User: How does this starting antibody Fv sit on its target, a bacterial ribosomal subunit interface protein?

Target: MIININAKGVDLTEALKKYVTEKVESLQKFYENIQQADIEIGKRSEHHNKGKIFYTKVNLFVPSTTVRMEKDAEDLYKSIDKAKDHLKVELEKMKEKQRQTDREEIRDNKEYCLEDEY

Starting design: VH: EVQLVESGGGLVQPGGSLRLSCAASGFTFSGYWMNWVRQAPGKGLEWVGEIRYEANSYTTHYAESVKGRFTISRDDSKNSLYLQMNSLKTEDTAVYYCARDKTGYPLSSDSRGDSAPWGQGTTVTVSS VL: DIVMTQTPLSLSVTPGQPASISCKSSQSVGHSDDDIDLNWVLQKPGQSPQRLIYEVPFRFSGVPDRFSGSGSGTDFTLKISRVEAEDVGVYYCMQDYDIDTFGQGTKLEIK

Computed backbone of the complex, before any changes:
């Protein structure tokens, strides 16, 4: 997986880069063929969000689509974790939807074949 | 194994003071926000306060019921969390738990990052 | 402070049956339908509390998938699809949108 990280309004330290990389790389356990992740981490204006001024935005490129996620938190590391957790849920939903579609296609073909025999 | 062990509970008179400790092991203590939660006898859970980590300047927040009387601190070199309780009232009688926050920094070496254990608790009784 | 109200306060369930616990907040605890600061905690008899659900709908590691959290705005639900004997205890919802507050708890018992 190719990982691109951009920081806005925060310093991209080696510790932060390592944290982001490892959290996003962990998503490969839940979905095959994640080709690339474009990640933006940063700080918004300090005007009013009940202190949730840090954000993480992730675009995951898979063969069929791009999965987009953006999450805010009161802490930069927590925004990264939040984005990763929500991406995991989305990837699991996509995988389960494909499995259900495959099962329904097999069942529908069987029912159609049985009807044709009459 | 991740462990949190509270200590320092006991019997104290109203208006007295007590200091609770929480010893942490099995994880990178300095990478987590830490919480105190209490439970009065026969009652539900009540959040007491939090202390954040170094990157957040160790900021603290408190429930209104304890603000101005309780102080949370931490010593990352000793993997220890503290609760200083002053001007104690009978309504402060409870089991006090320390709890790690749901997520943490630093790093992937703590790959169990979803785990958020609680301690066994220490009992504080404020009675005349 | 945000008041969290749970219903029912007590629930008796036959093993294998579903259970549902409601939690209502006095104000919104979500930034959007996908960004909700609502959590669930279980305290088994004689034990320290343990976390089940964070930031609805996410389960903590090791929590069985028969537990699910849902809801938005001010109305939230914890569901147990098939109650087991080990699920006995008191369930609390908790918001951390603002100063953390817990619901009053729902005691789950086996019939």

Model: All structures and outcomes here are computed predictions, not measurements. Numbering is sequential along each chain, and residues without a chain name are the target's.

Heavy-chain loops gather around E74, D75, Y77 and K78 and reach Y19 and E22. Light-chain aspartates form salt bridges with K52 and K82, while light-chain aromatic rings lie against helical D85, H86 and V89.

User: What does heavy-chain N56→R do?

Model: The asparagine hydrogen-bonds to D75. This variant ranks lower than the start and has no reliable pose, so losing that bond is only a possible cause.

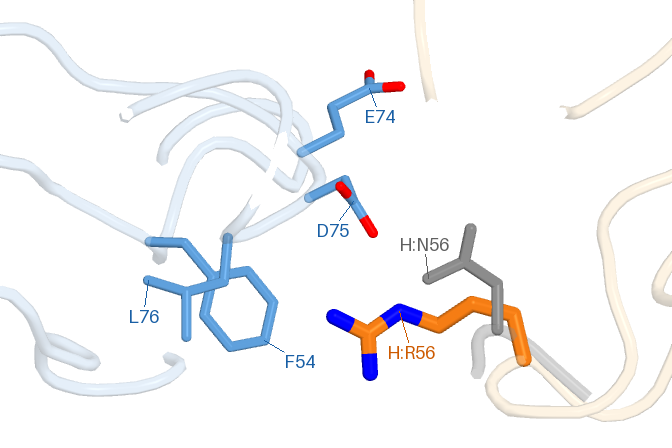
Heavy-chain N56→R overlaid on the earlier pose near E74 and D75, with the old side chain gray, the new orange and target residues blue. In every panel, a dashed line is a polar contact in that particular model; the description keeps to bonds found in a majority of the models.

User: And heavy-chain D101→N/S108→Y?

Model: The aspartate forms a salt bridge with K78, and the serine hydrogen-bonds to E22. Computed binding goes down. The binder cannot be placed with confidence, and either lost charge or added bulk could be responsible.

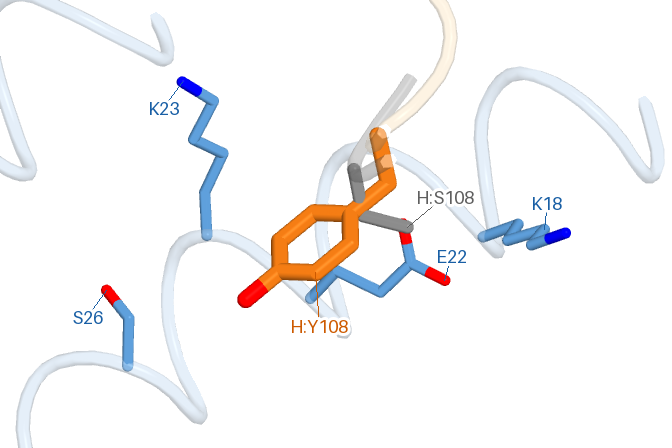
Heavy-chain S108→Y near E22 and K23.

User: What about heavy-chain A55→L/R112→Y?

Model: Neither original residue holds a steady contact. The modelled interface improves, making this the running best. The leucine rests against Y77, the tyrosine meets D81, and heavy-chain D110 gains a backbone hydrogen bond to K23. Extra packing probably helps, though neither mutation can take sole credit.

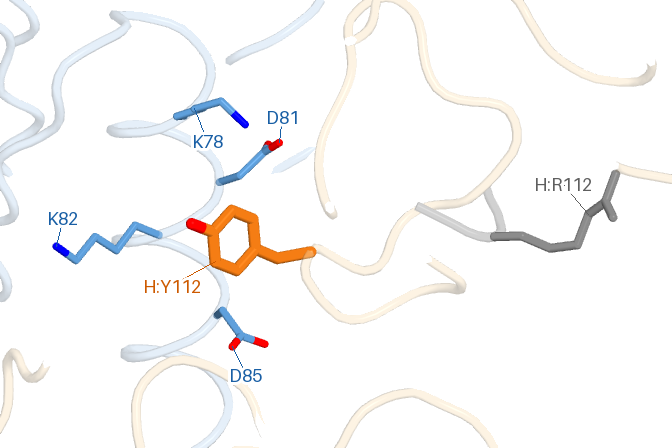
Heavy-chain R112→Y near D81, K82 and D85, with the old binder overlaid on the new pose.

User: On that background, how does heavy-chain S111→A fare?

Model: The serine only grazes K23 and K84. The predicted effect is negative. Alanine finds no lasting contact, the pose shifts, and heavy-chain D110 and Y112 lose their contacts with K23 and D81. The hydroxyl may help shape the loop.

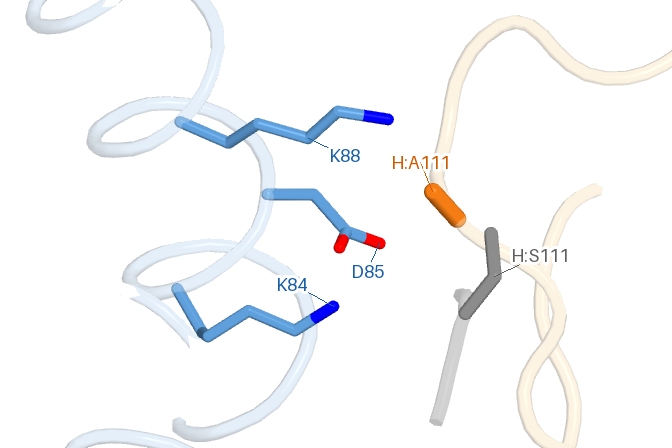
Heavy-chain S111→A near K84, D85 and K88.

User: What happens with light-chain D98→I?

Model: This aspartate has no consistent partner on the target. The variant ranks far lower, with no dependable pose. Direct contacts don't explain that, although negative charge may matter near the target's lysine-bearing loop.

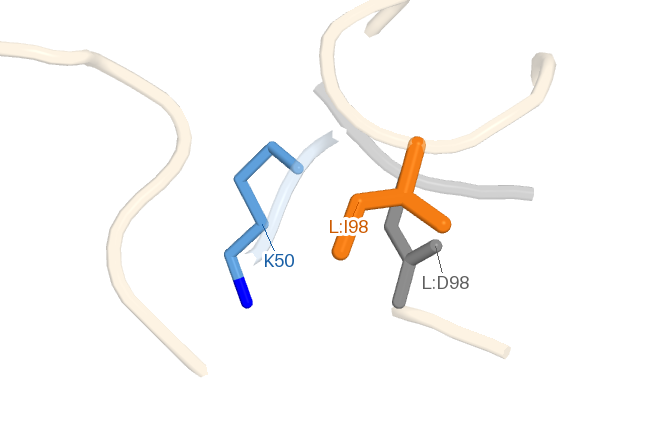
Light-chain D98→I near K50.

User: And light-chain F58→L?

Model: In the running best, the phenylalanine lies against H86 and V89. Computed binding goes up, and the mutation is carried forward. Leucine keeps both contacts and adds D85, suggesting that a smaller, branched hydrophobe fits this helix better. Elsewhere, heavy-chain T103 gains contacts with K78 and D81, and light-chain H31 bonds to D72, while some contacts with K23, K50 and K71 are lost.

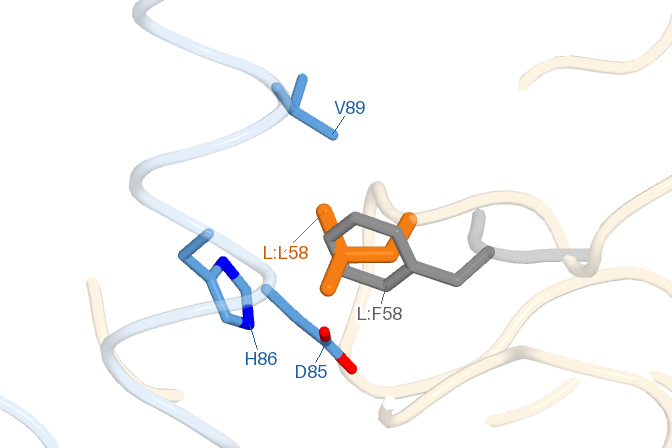
Light-chain F58→L beside D85, H86 and V89.

User: How about light-chain Q27→Y/Y97→A?

Model: The glutamine has no stable contact, while the original tyrosine leans on K52. The pair underperforms in silico. The new tyrosine finds no partner and alanine merely brushes K52, so lost packing is the likelier cause, though it is not isolated.

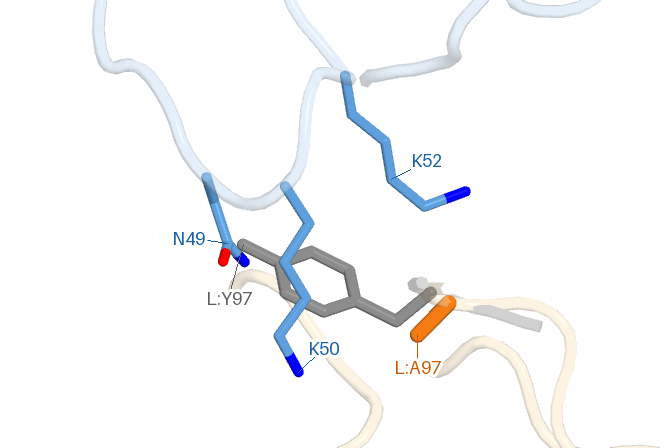
Light-chain Y97→A near N49, K50 and K52.

User: What does light-chain D35→W do?

Model: The aspartate pairs with K82, touches K71 and hydrogen-bonds to the backbone of D72, despite that residue's like charge. The modelled interface deteriorates sharply. Tryptophan packs against K71 and D72 without those polar bonds, and light-chain H31 loses D72. A new salt bridge from light-chain E55 to K82 apparently cannot compensate.

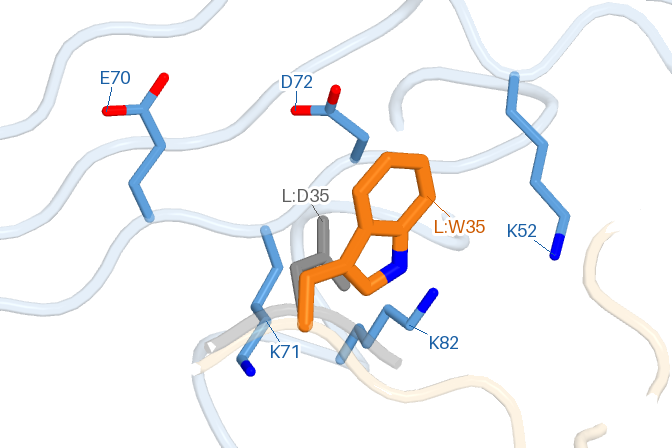
Light-chain D35→W among K71, D72 and K82.

User: And light-chain Q27→W/D35→K?

Model: The glutamine is unengaged, and the aspartate contacts K71, D72 and K82. Computed binding goes down steeply, and no trustworthy pose emerges. A lysine facing K71 and K82 would plausibly be repelled, though the tryptophan may contribute too.

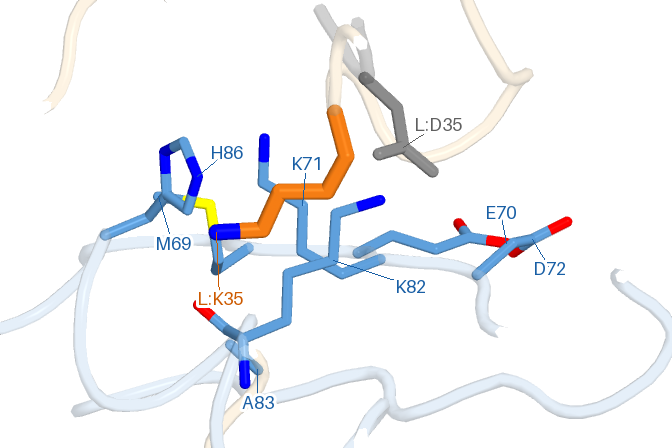
Light-chain D35→K overlaid on the earlier pose near K71, D72 and K82.

User: What about heavy-chain P106→D / light-chain H31→L?

Model: The proline skims Y19, and the histidine touches and hydrogen-bonds to D72. The ranking is essentially unchanged, so the running best stays. The aspartate makes a backbone hydrogen bond to K23, and leucine meets N49, K52 and D72. Light-chain Y97 and D98 engage K50, while some packing against D81 and K71 disappears. Gains and losses may cancel.

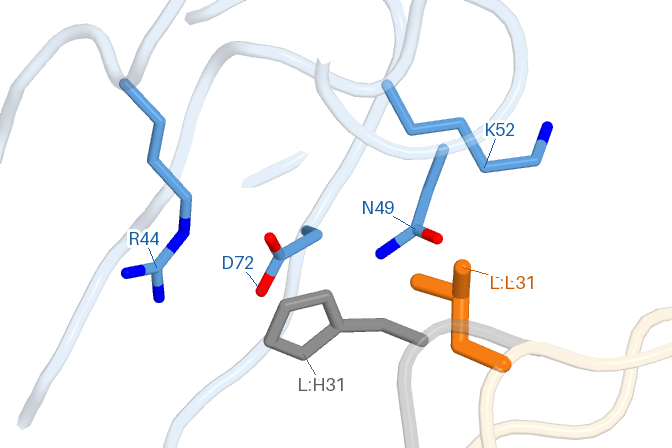
Light-chain H31→L near N49, K52 and D72.

User: How does heavy-chain W33→S fare?

Model: The tryptophan sits against D75 and K78. This variant outperforms the running best in silico and replaces it. Serine makes no steady contact itself, but heavy-chain R52 gains a bond to the K50 backbone and packing against E74, and heavy-chain Y53 settles against K78. Removing the bulky ring may free these neighbours, outweighing some lost packing at D81 and K52.

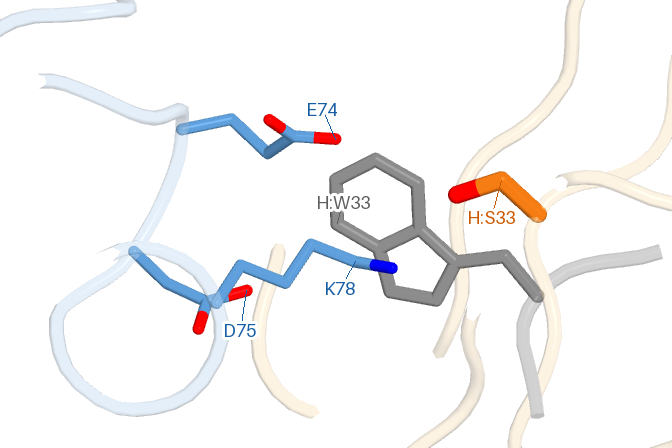
Heavy-chain W33→S near E74, D75 and K78.

User: And heavy-chain Y112→R / light-chain H31→Q?

Model: The tyrosine now spans D81, K82 and D85, and the histidine touches K52 and D72. Computed binding holds about level, and neither mutation is kept. Arginine covers the same helical patch, adding a salt bridge to D85 and a bond to the D81 backbone, while glutamine meets R44 and D72. Light-chain Y54 and L58 lose D85, perhaps offsetting those additions. Tyrosine therefore does not appear essential here.

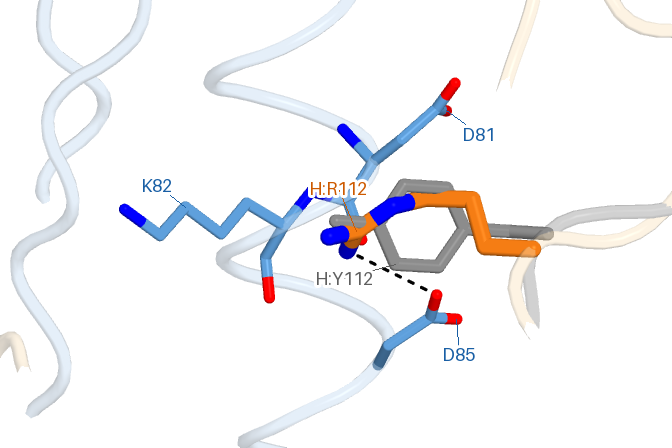
Heavy-chain Y112→R beside D81, K82 and D85.

User: What does heavy-chain D110→Q do?

Model: The aspartate has only a glancing contact with K29. The predicted effect is neutral, leaving the running best in place. Glutamine has no regular partner, and light-chain Y54 and L58 again lose D85. This side chain seems peripheral.

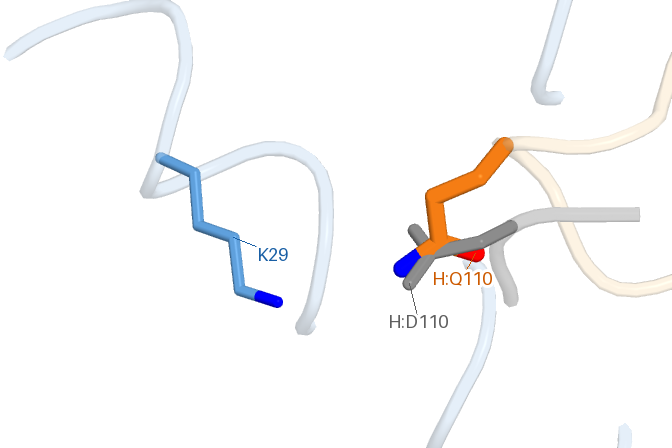
Heavy-chain D110→Q near K29.

User: How about light-chain P57→R?

Model: The proline just reaches H86. The modelled interface deteriorates. Arginine lands near K93, where like charges probably repel, and heavy-chain T103 loses a hydrogen bond to K78.

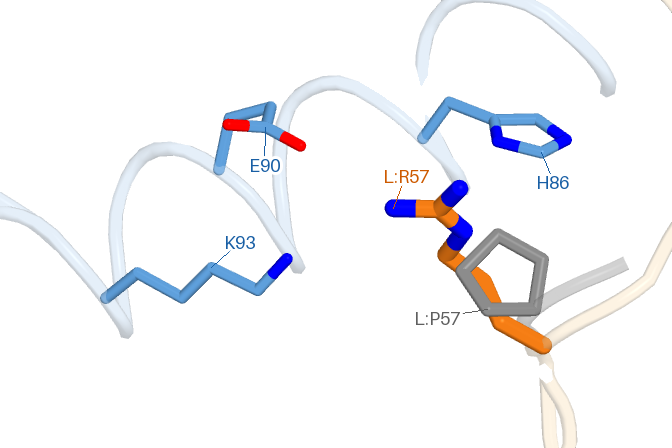
Light-chain P57→R near H86, E90 and K93.

User: What does heavy-chain N56→R do on the current background?

Model: The asparagine still hydrogen-bonds to D75. The variant ranks lower. Arginine turns to E74, packing there and bonding to its backbone, and heavy-chain T103 loses a bond to K78. Both results at this position suggest that the short amide suits D75 better, despite arginine's complementary charge.

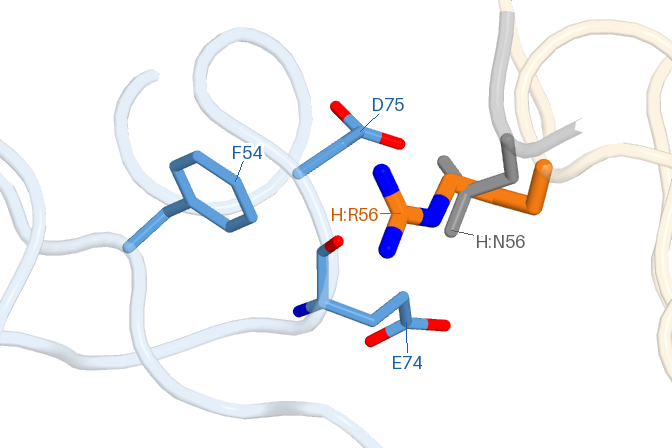
Heavy-chain N56→R near F54, E74 and D75.

User: And heavy-chain L107→Y?

Model: The leucine now only brushes Y19. The variant ties with the running best in silico and is not adopted. Tyrosine merely grazes Y19 and Y77, so its ring probably buries little extra surface.

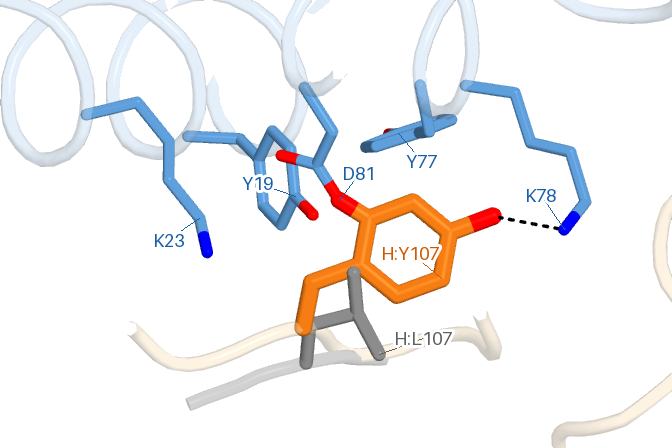
Heavy-chain L107→Y near Y19 and Y77.

User: What about light-chain H31→L alone?

Model: The histidine rests against K52 and D72. Computed binding goes down. Leucine touches R44 and D72, and light-chain Y54 loses its bond to D85. A polar residue may suit this charged patch better. The earlier neutral result with leucine involved a second mutation and a different background, either of which could mask the cost.

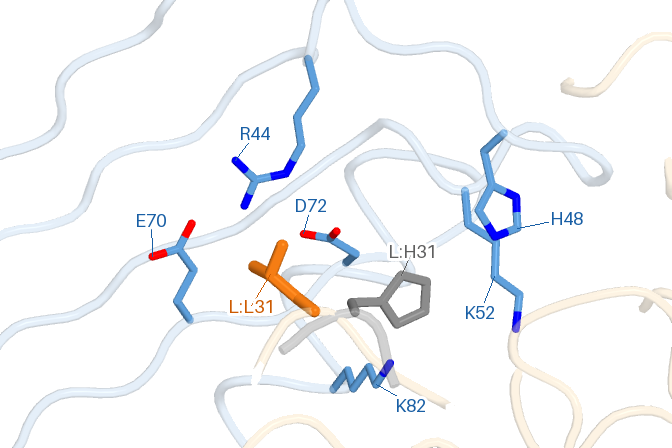
Light-chain H31→L near R44, K52 and D72.

User: Which design ranks highest overall?

Model: The one combining heavy-chain W33→S/A55→L/R112→Y with light-chain F58→L. It ranks far higher than the start, and its interface is predicted with confidence.

Best design: VH: EVQLVESGGGLVQPGGSLRLSCAASGFTFSGYSMNWVRQAPGKGLEWVGEIRYELNSYTTHYAESVKGRFTISRDDSKNSLYLQMNSLKTEDTAVYYCARDKTGYPLSSDSYGDSAPWGQGTTVTVSS VL: DIVMTQTPLSLSVTPGQPASISCKSSQSVGHSDDDIDLNWVLQKPGQSPQRLIYEVPLRFSGVPDRFSGSGSGTDFTLKISRVEAEDVGVYYCMQDYDIDTFGQGTKLEIK

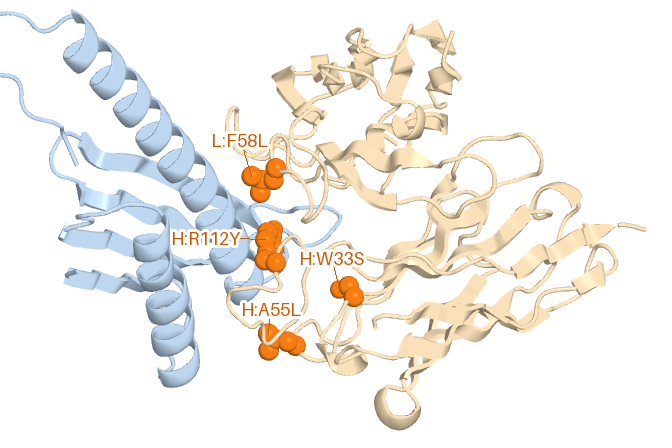
The whole final complex, with the target pale blue, the binder pale orange and side chains that differ from the start as orange spheres.

User: What does this target want from a binder?

Model: The predictions favor carboxylates facing its lysines. Light-chain D35 pairs with K71 and K82, light-chain D37 with K52 and K82, and heavy-chain D101 with K78. Heavy-chain E50 and light-chain D100 share K50. Hydrogen-bonding side chains complete the polar network: heavy-chain Y53 and N56 at D75, heavy-chain T103 at K78, and light-chain D98 at N49.

For packing, they favor heavy-chain L55 and Y105 against Y77, light-chain Y97 against the H48 loop, and a compact hydrophobe at light-chain 58 against H86 and V89. Heavy-chain 112 accommodates a long side chain, tyrosine or arginine, while heavy-chain 33 does better with small serine than with tryptophan.

They argue against bulk or positive charge at light-chain 35, isoleucine at light-chain 98, and arginine at heavy-chain 56 or light-chain 57. Swapping heavy-chain S111 or light-chain H31 alone for a nonpolar residue is also disfavored.